# Mutating a minibinder against the Ahrensia head-tail adaptor protein

The starting design was a helical, 94-residue minibinder that laid its third and fourth helices across strands of the Ahrensia head-tail adaptor protein, with a loop alongside.

Target: MMKPLYLDAGAFRDLLSMEQNDQIEDGYGGYVDDWSPVSQNWARIVPARADFSVRAEVNEANYTHIIDLRQPVAADVSMRFVAGGDTRHFTILAVYDPDETGRYLRCICRKEGESA

Starting binder: PSPKDIAFEKAQKIKDSESVSKEELRSALQAMIDYVEELDKEGATFENIQPNLTAENLKAMIQKEVDILDKIKSEEELQEDVQIFLLLYELLQQ

A model of the two together, with the target as the first chain:
């Protein structure tokens, strides 16, 4: 039996906007991005370097952060997270229930938008 | 008593308590929704919490915590929801 994941109660301290991309045709056979917020969620954000146990369970070579959300939340790889007015965003690379209890949704993310 | 007075009194009791019941937390969450509604009617903005955050979105965030609370089965889950509520209270005190 899989044991429930224990997360520190105070770990969900970052407020993130989850956005959906409604691509709009540009009239010339191409598309432009049209990101709009879907929901705001309290989130646990952990840099990938700080959590070696997740690195063993995820085969994503270029992720930078793990972002855990409390369910219900309809996150998927077509979406992104934006932090409080920051031009930086988190591209979602993978989404799964880390302990299969239905309490959390783990998003494997890459932080983008600012130069390295 | 104003919606702010009701919400902040309930929230402060939770902050000061060693043990909080589901009913106490539910009552406080509902009171915060009422306070946000009052702020919206008064024309307040929530830019101090997040740019372009609407009253509708903020109420939906609080309602999500009410919905989670109804499904909680353990003290650990309850404490997680209490901590989220206290963060909300801190933001609304600003």
């Amino acid at each position: 039996m899989m044991k429930p994941l224990y997360l520190d109660a105070g770990a969900f301290r970052d407020l993130l906007s989850m956005e959906q991309n409604d691509q709009i045709e540009d009239g010339y056979g191409g598309y432009v991005d049209d990101w709009s917020p879907v929901s705001q969620n309290w989130a646990r954000i952990v840099p990938a370097r700080a959590d070696f146990s997740v690195r063993a369970e995820v085969n994503e070579a270029n992720y930078t952060h793990i972002i855990d959300l409390r369910q219900p939340v309809a996150a998927d790889v077509s979406m992104r997270f934006v932090a409080g007015g920051d031009t930086r965003h988190f591209t979602i690379l993978a989404v799964y229930d880390p302990d299969e209890t239905g309490r959390y949704l783990r998003c494997i993310c890459r932080k983008e938008g600012e130069s390295a | 008593p104003s919606p702010k007075d009701i919400a902040f009194e309930k929230a402060q009791k939770i902050k000061d308590s060693e043990s909080v019941s589901k009913e106490e937390l539910r009552s406080a969450l509902q009171a915060m929704i009422d306070y946000v509604e009052e702020l919206d009617k008064e024309g307040a903005t929530f830019e101090n919490i997040q740019p372009n955050l609407t009253a509708e979105n903020l109420k939906a965030m609080i309602q999500k915590e009410v919905d989670i609370l109804d499904k909680i089965k353990s003290e650990e889950e309850l404490q997680e929801d209490v901590q989220i509520f206290l963060l909300l209270y801190e933001l609304l005190q600003q």

The binder's Met61, Ile84, Leu87 and Leu91 gathered around target Trp42, while its Glu65, Glu80 and Asp81 formed salt bridges with target Arg70. All structures and binding changes here were computed predictions, not measurements. Each mutant was built on the baseline, the best binder up to that point.

## 1. Asn57Leu + Met61His + Leu88Phe

Met61, in helix 3, rested against target Leu15, Gln40 and Trp42, while Asn57 grazed target Gln40 and Leu88 grazed Trp42. The mutant was predicted to bind far worse and had no reliable placement. A polar histidine may have suited that greasy patch poorly, though its effect was not isolated.

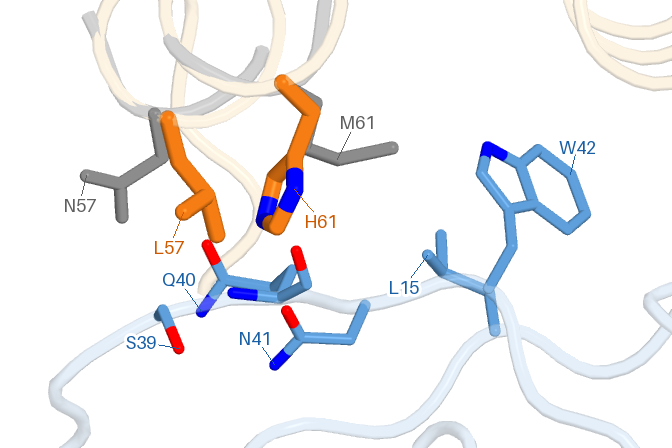
Met61His and Asn57Leu on the earlier pose near target Leu15, Gln40 and Trp42, with old side chains gray, new ones orange and target residues blue. These views use one predicted model apiece and draw its polar contacts as dashes; the text counts only contacts that most of the models share.

## 2. Gln50Lys + Ile84Ala + Leu87Asn

Loop residue Gln50 hydrogen-bonded to the backbone of target Leu15. In helix 4, Ile84 touched target Phe12, Trp42 and Arg70, and Leu87 touched Arg13 and Trp42. Predicted binding was far worse, with no dependable pose, plausibly because Trp42 lost hydrophobic cover.

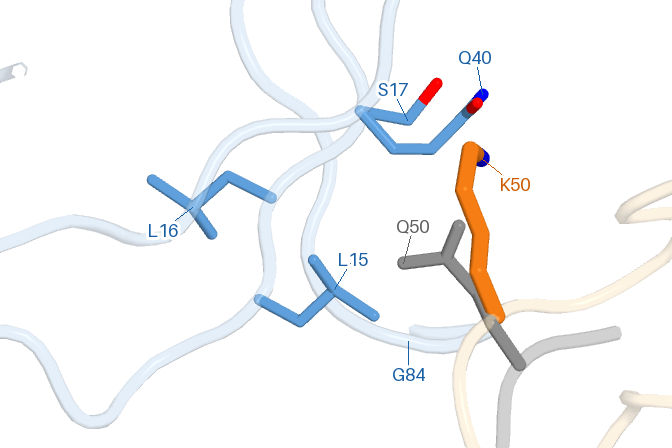
Gln50Lys on the earlier pose near target Leu15 and Gly84.

## 3. Pro51Val + Leu91Asn

Pro51, in the loop, lay against target Gly84, and Leu91 against target Trp42. This pair was predicted to bind better and became the baseline. Val51 now met target Leu15, while Asn91 only brushed Trp42. The new hydrophobic contact may have outweighed the diminished one.

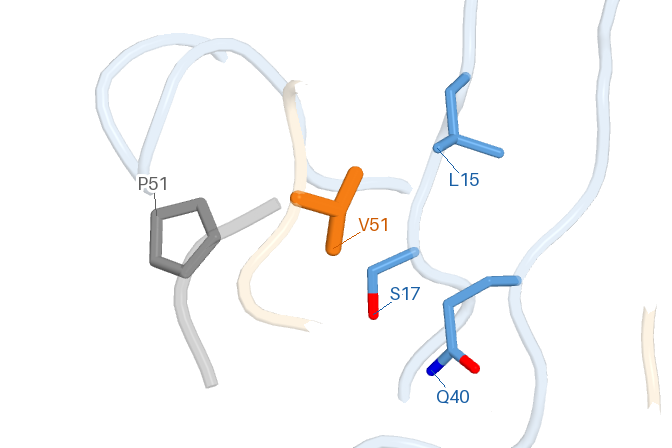
Pro51Val near target Leu15, Ser17 and Gln40, with the old binder laid onto the new pose.

## 4. Asn52Pro + Glu77Lys + Asn91Leu

Asn52 had no lasting partner, Glu77 leaned on target Arg103, and Asn91 skimmed target Trp42. Predicted binding was better, so all three mutations were kept. Pro52 lightly touched target Ser17, Pro37 and Gln40, the restored Leu91 grazed target Leu15, and binder Gln83 gained target Gly10. Lys77 stayed against Arg103 despite their like charges, so a stiffer loop or the returning leucine seemed likelier explanations.

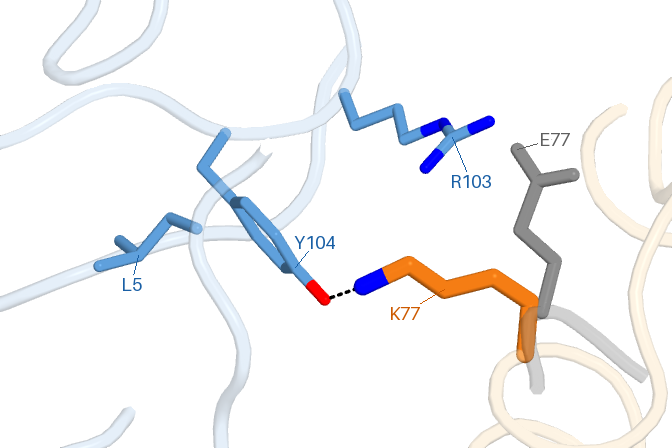
Glu77Lys beside target Arg103 and Tyr104.

## 5. Met61Arg + Gln79Met

Met61 sat on target Gln40 and Trp42, and Gln79, in helix 4, just reached target Ala9. The result was far worse predicted binding, without a credible pose. Arginine would have put a charge into hydrophobic packing near the positive target Arg70, a likely liability.

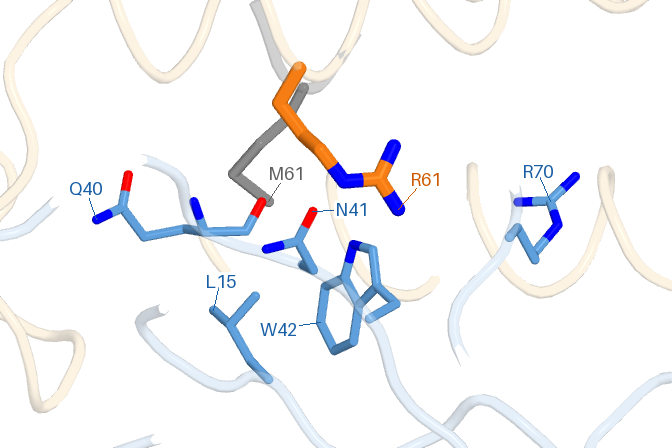
Met61Arg on the earlier pose near target Gln40, Trp42 and Arg70.

## 6. Asn57Asp + Glu65Ser + Gln83Leu

Asn57 contacted target Gln40, Glu65 paired with target Arg70, and Gln83 lay over target Ala9 and Gly10. This combination was predicted to bind far worse and could not be placed reliably. Serine's inability to keep the salt bridge may have contributed.

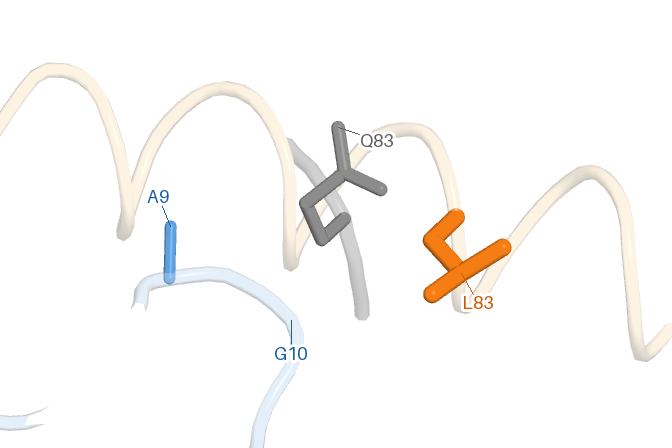
Gln83Leu on the earlier pose beside target Ala9 and Gly10.

## 7. Lys64Tyr + Lys77Tyr + Glu80Met

Lys64 hydrogen-bonded to the target backbone at Arg70 and Pro72, and Lys77 touched target Arg103. Glu80 bonded to target Arg70 and Tyr104 while resting on Ala9 and Phe12. Modelled binding came out far worse. Tyr64 kept the backbone bonds, Tyr77 moved to Arg70, and binder Glu76 paired with Arg103. Met80 preserved the packing but lost the salt bridge and hydrogen bond, suggesting that filling this site was not enough.

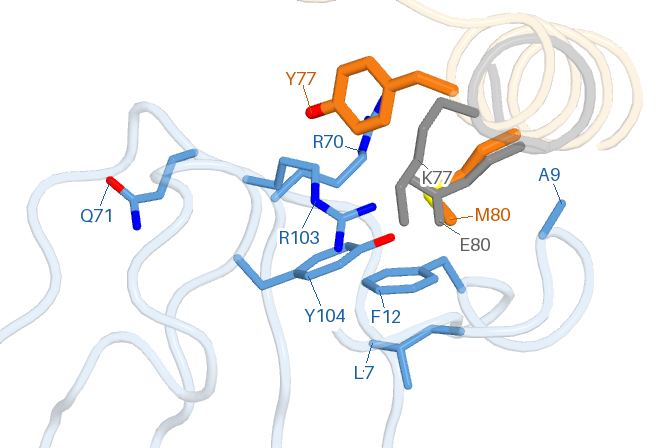
Glu80Met and Lys77Tyr near target Phe12, Arg70, Arg103 and Tyr104.

## 8. Ser27Asp + Met32Leu + Ile49Pro

Ser27 and Met32, in helix 2, had no persistent target contacts, while Ile49 shared a backbone hydrogen bond with target Gly85. The mutant was predicted to bind better and became the baseline. Pro49 kept that bond, binder Gln50 added a backbone bond to target Gly84, and Leu91 settled onto target Leu15 and Trp42. Proline may have preorganized the loop, although the helix 2 mutations could have helped indirectly.

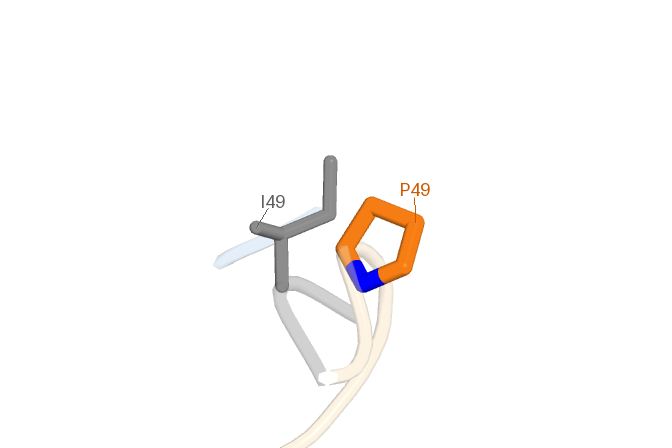
Ile49Pro, with no target residue near enough to draw.

## 9. Pro49Ile + Val51Pro + Leu87Asn

Pro49 bonded to target Gly85, Val51 nestled among target Leu15, Leu16, Ser17 and Gln40, and Leu87 covered target Arg13 and Trp42. Binding was predicted to be far worse, and no trustworthy pose emerged. Both loop mutations restored starting residues that had allowed a pose, making the polar Asn87 the likeliest cause.

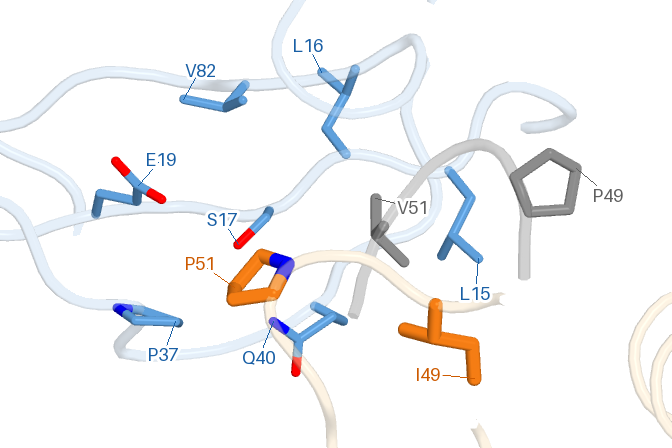
Val51Pro and Pro49Ile on the earlier pose near target Leu15, Ser17 and Gln40.

## 10. Ile84Ala + Leu88Ser

Ile84 pressed against target Trp42 and Arg70, with Leu88 at the fringe of Trp42. The pair was predicted to bind far worse, leaving the placement uncertain. Shrinking both side chains probably removed too much hydrophobic surface from helix 4.

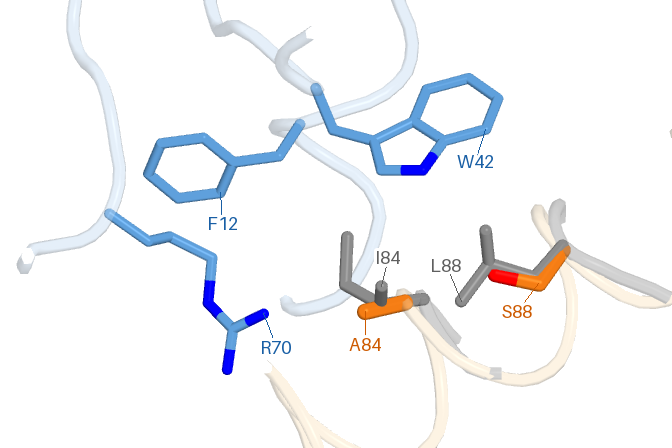
Ile84Ala and Leu88Ser on the earlier pose near target Phe12, Trp42 and Arg70.

## 11. Glu80His + Leu87Ile + Leu91Gln

Glu80 linked target Arg70 and Tyr104, and both leucines touched target Trp42. Far worse binding was predicted, with no convincing arrangement. Losing the acid, reshaping the packing around the tryptophan, or both could have been responsible.

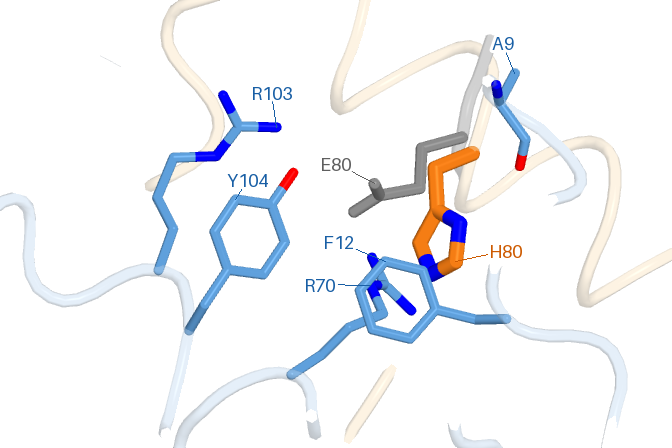
Glu80His on the earlier pose near target Phe12, Arg70 and Tyr104.

## 12. Asn48Asp + Ile68Gln + Leu87Tyr

Asn48 brushed target Leu15 from the loop, Ile68 in helix 3 lay along target Arg70, and Leu87 met target Arg13 and Trp42. This mutant was predicted to bind far worse, in a different pose. Tyr87 reached target Val46 and Ala50, Asp48 grazed target Phe52 and Ser53, and Gln68 had no steady partner. Tyrosine may have been too bulky for the original site.

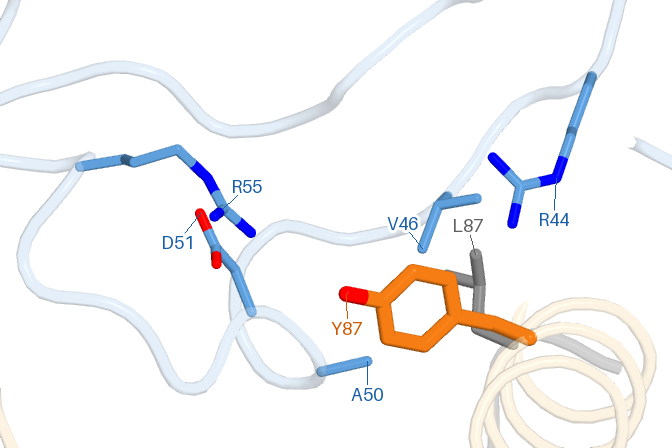
Leu87Tyr near target Val46 and Ala50, with the old binder laid onto the new pose.

## 13. Gln50Asn + Pro52Tyr + Glu80Gln

Gln50 bonded to target Gly84 and Gly85, Pro52 skimmed target Ser17, Pro37 and Gln40, and Glu80 held target Arg70 and Tyr104. Predicted binding was worse. Asn50 kept the glycine bonds, but Tyr52 found no lasting contact, and hydrogen bonds from binder Pro49, Asn57 and Lys64 were lost, despite some new contacts elsewhere. Gln80 still bonded to Tyr104 but lacked the salt bridge, consistent with the charge mattering.

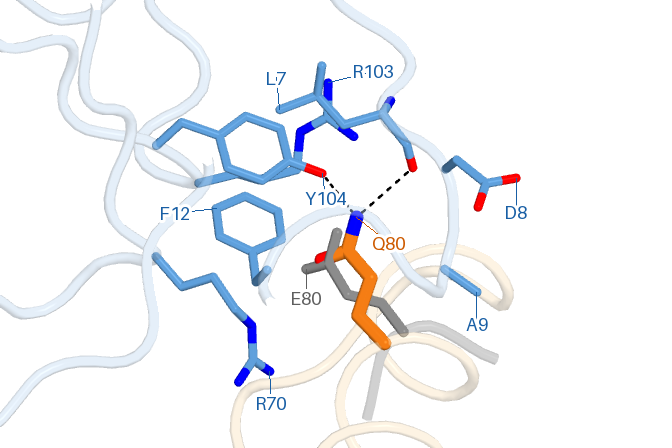
Glu80Gln near target Leu7, Phe12, Arg70 and Tyr104.

## 14. Lys64Gly + Leu87Asp

Lys64 reached the backbone of target Arg70 and Pro72, while Leu87 rested on target Arg13 and Trp42. The prediction was far worse binding and no well-defined pose. Glycine may have loosened helix 3 as well as removing hydrogen bonds, and aspartate probably suited the tryptophan surface poorly.

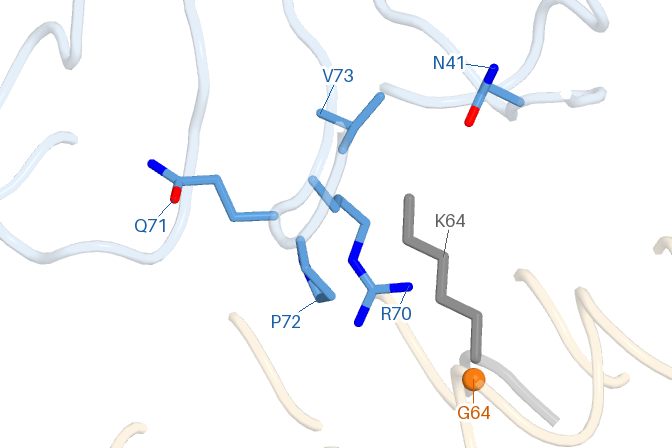
Lys64Gly on the earlier pose near target Asn41, Arg70 and Pro72.

## 15. Glu18Arg + Ile68Arg + Glu80Ala

Loop residue Glu18 had no regular target contact, whereas Ile68 and Glu80 both engaged target Arg70. Together the mutations gave far worse predicted binding. Arg68 bonded to the target backbone at Arg70 and Gln71 but brought like charges together, and Ala80 touched only target Ala9. The surroundings of Arg70 had probably become too positive.

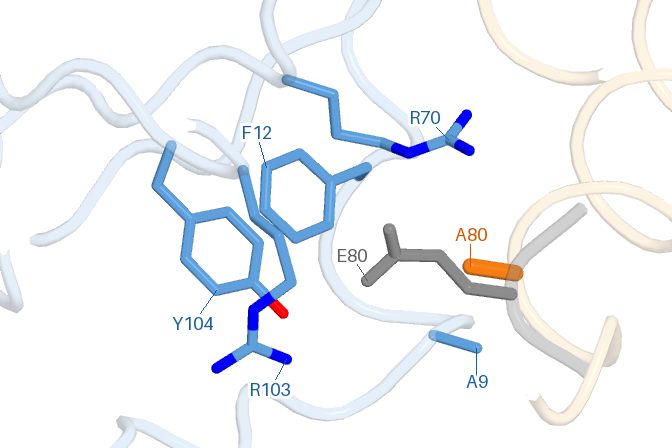
Glu80Ala near target Ala9, Arg70 and Tyr104.

## 16. Val51Ala + Asn57Thr + Asp81Gln

Val51 occupied the patch around target Leu15, Asn57 hydrogen-bonded to target Gln40, and Asp81 paired with target Arg70. The mutant was predicted to bind far worse and lacked a reliable pose. Reduced loop packing, an altered hydrogen bond or the missing charge could each have contributed.

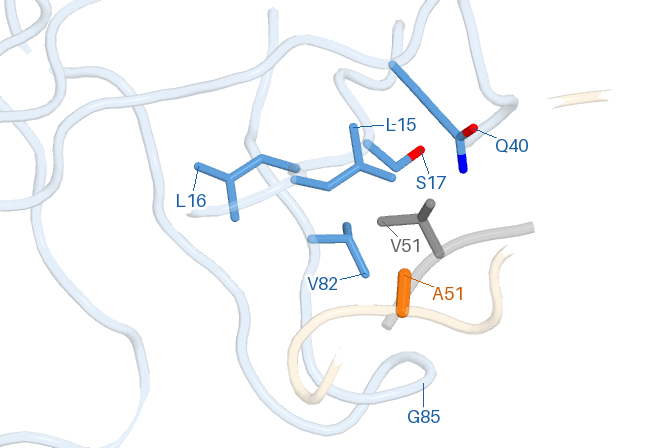
Val51Ala near target Leu15, Leu16, Ser17 and Gln40.

## 17. Gln50Asn + Pro52Asn + Asn57Asp

Gln50 held target Gly84 and Gly85, while Pro52 grazed target Gln40 and Asn57 bonded to it. Computed binding was far worse, and the binder shifted. Asn50 made a backbone bond with target Val95, Asn52 met target Val77 and Leu93, and Asp57 brushed target Ala61. These contacts did not explain why the original pose was abandoned.

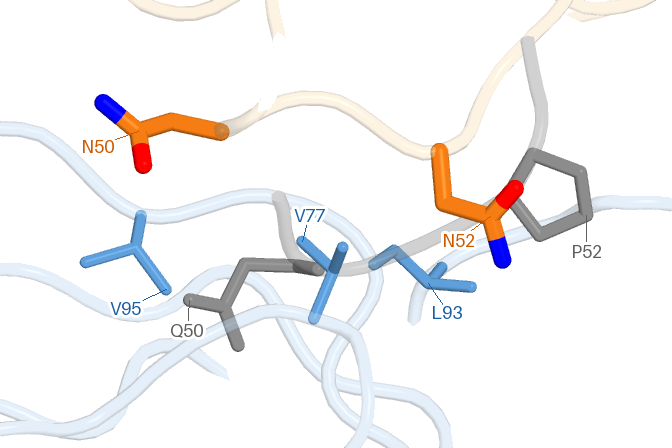
Gln50Asn and Pro52Asn near target Val77, Leu93 and Val95, with the old binder laid onto the new pose.

## 18. Ile68Val + Glu80Asp + Leu87Phe

Ile68 flanked target Arg70, Glu80 bridged target Arg70 and Tyr104, and Leu87 contacted target Arg13 and Trp42. This set was predicted to bind far worse, with no secure placement. Charge and hydrophobic character were preserved, so side-chain reach and shape probably mattered too.

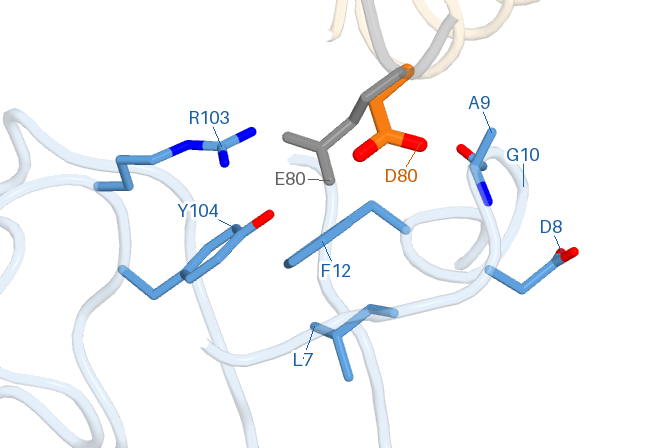
Glu80Asp on the earlier pose near target Ala9, Phe12 and Tyr104.

## The final design and what the predictions favored

Mutant 8 was the best overall and was predicted to bind far better than the start, through a confidently modelled interface. It carried Ser27Asp + Met32Leu + Ile49Pro + Pro51Val + Asn52Pro + Glu77Lys.

Final binder: PSPKDIAFEKAQKIKDSESVSKEELRDALQALIDYVEELDKEGATFENPQVPLTAENLKAMIQKEVDILDKIKSEEKLQEDVQIFLLLYELLQQ

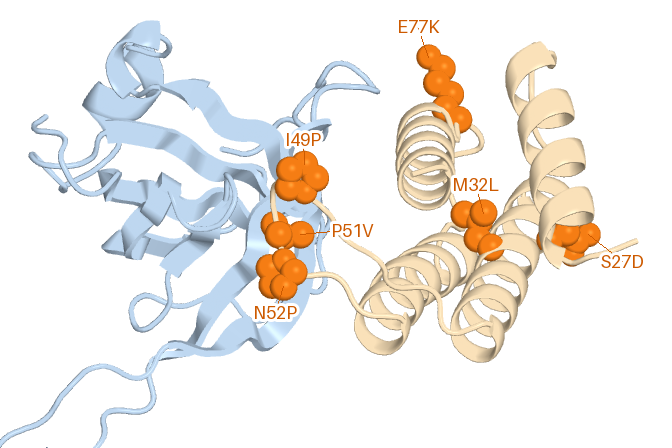
The final complex, with the target pale blue, the binder pale orange and side chains that differ from the start as orange spheres.

Because mutations always came in groups, preferences at single positions remained inferences. Around target Trp42, the predictions favored nonpolar, nonaromatic side chains: the binder's Met61, Ile84 and Leu87, with Leu91 more tolerant of change. Around target Arg70, they favored acids at binder positions 65, 80 and 81, particularly a glutamate at 80 that also reached target Tyr104, supported by packing from binder Ile68 and hydrogen bonds from Lys64.

The favored binder loop had prolines at 49 and 52, backbone bonds to target Gly84 and Gly85, and valine at 51 against target Leu15, with nearby binder Asn57 bonding to target Gln40. The predictions argued against shrinking the central hydrophobic residues or making them polar, putting an aromatic ring at binder position 87, and removing acids or adding positive charge directly beside target Arg70.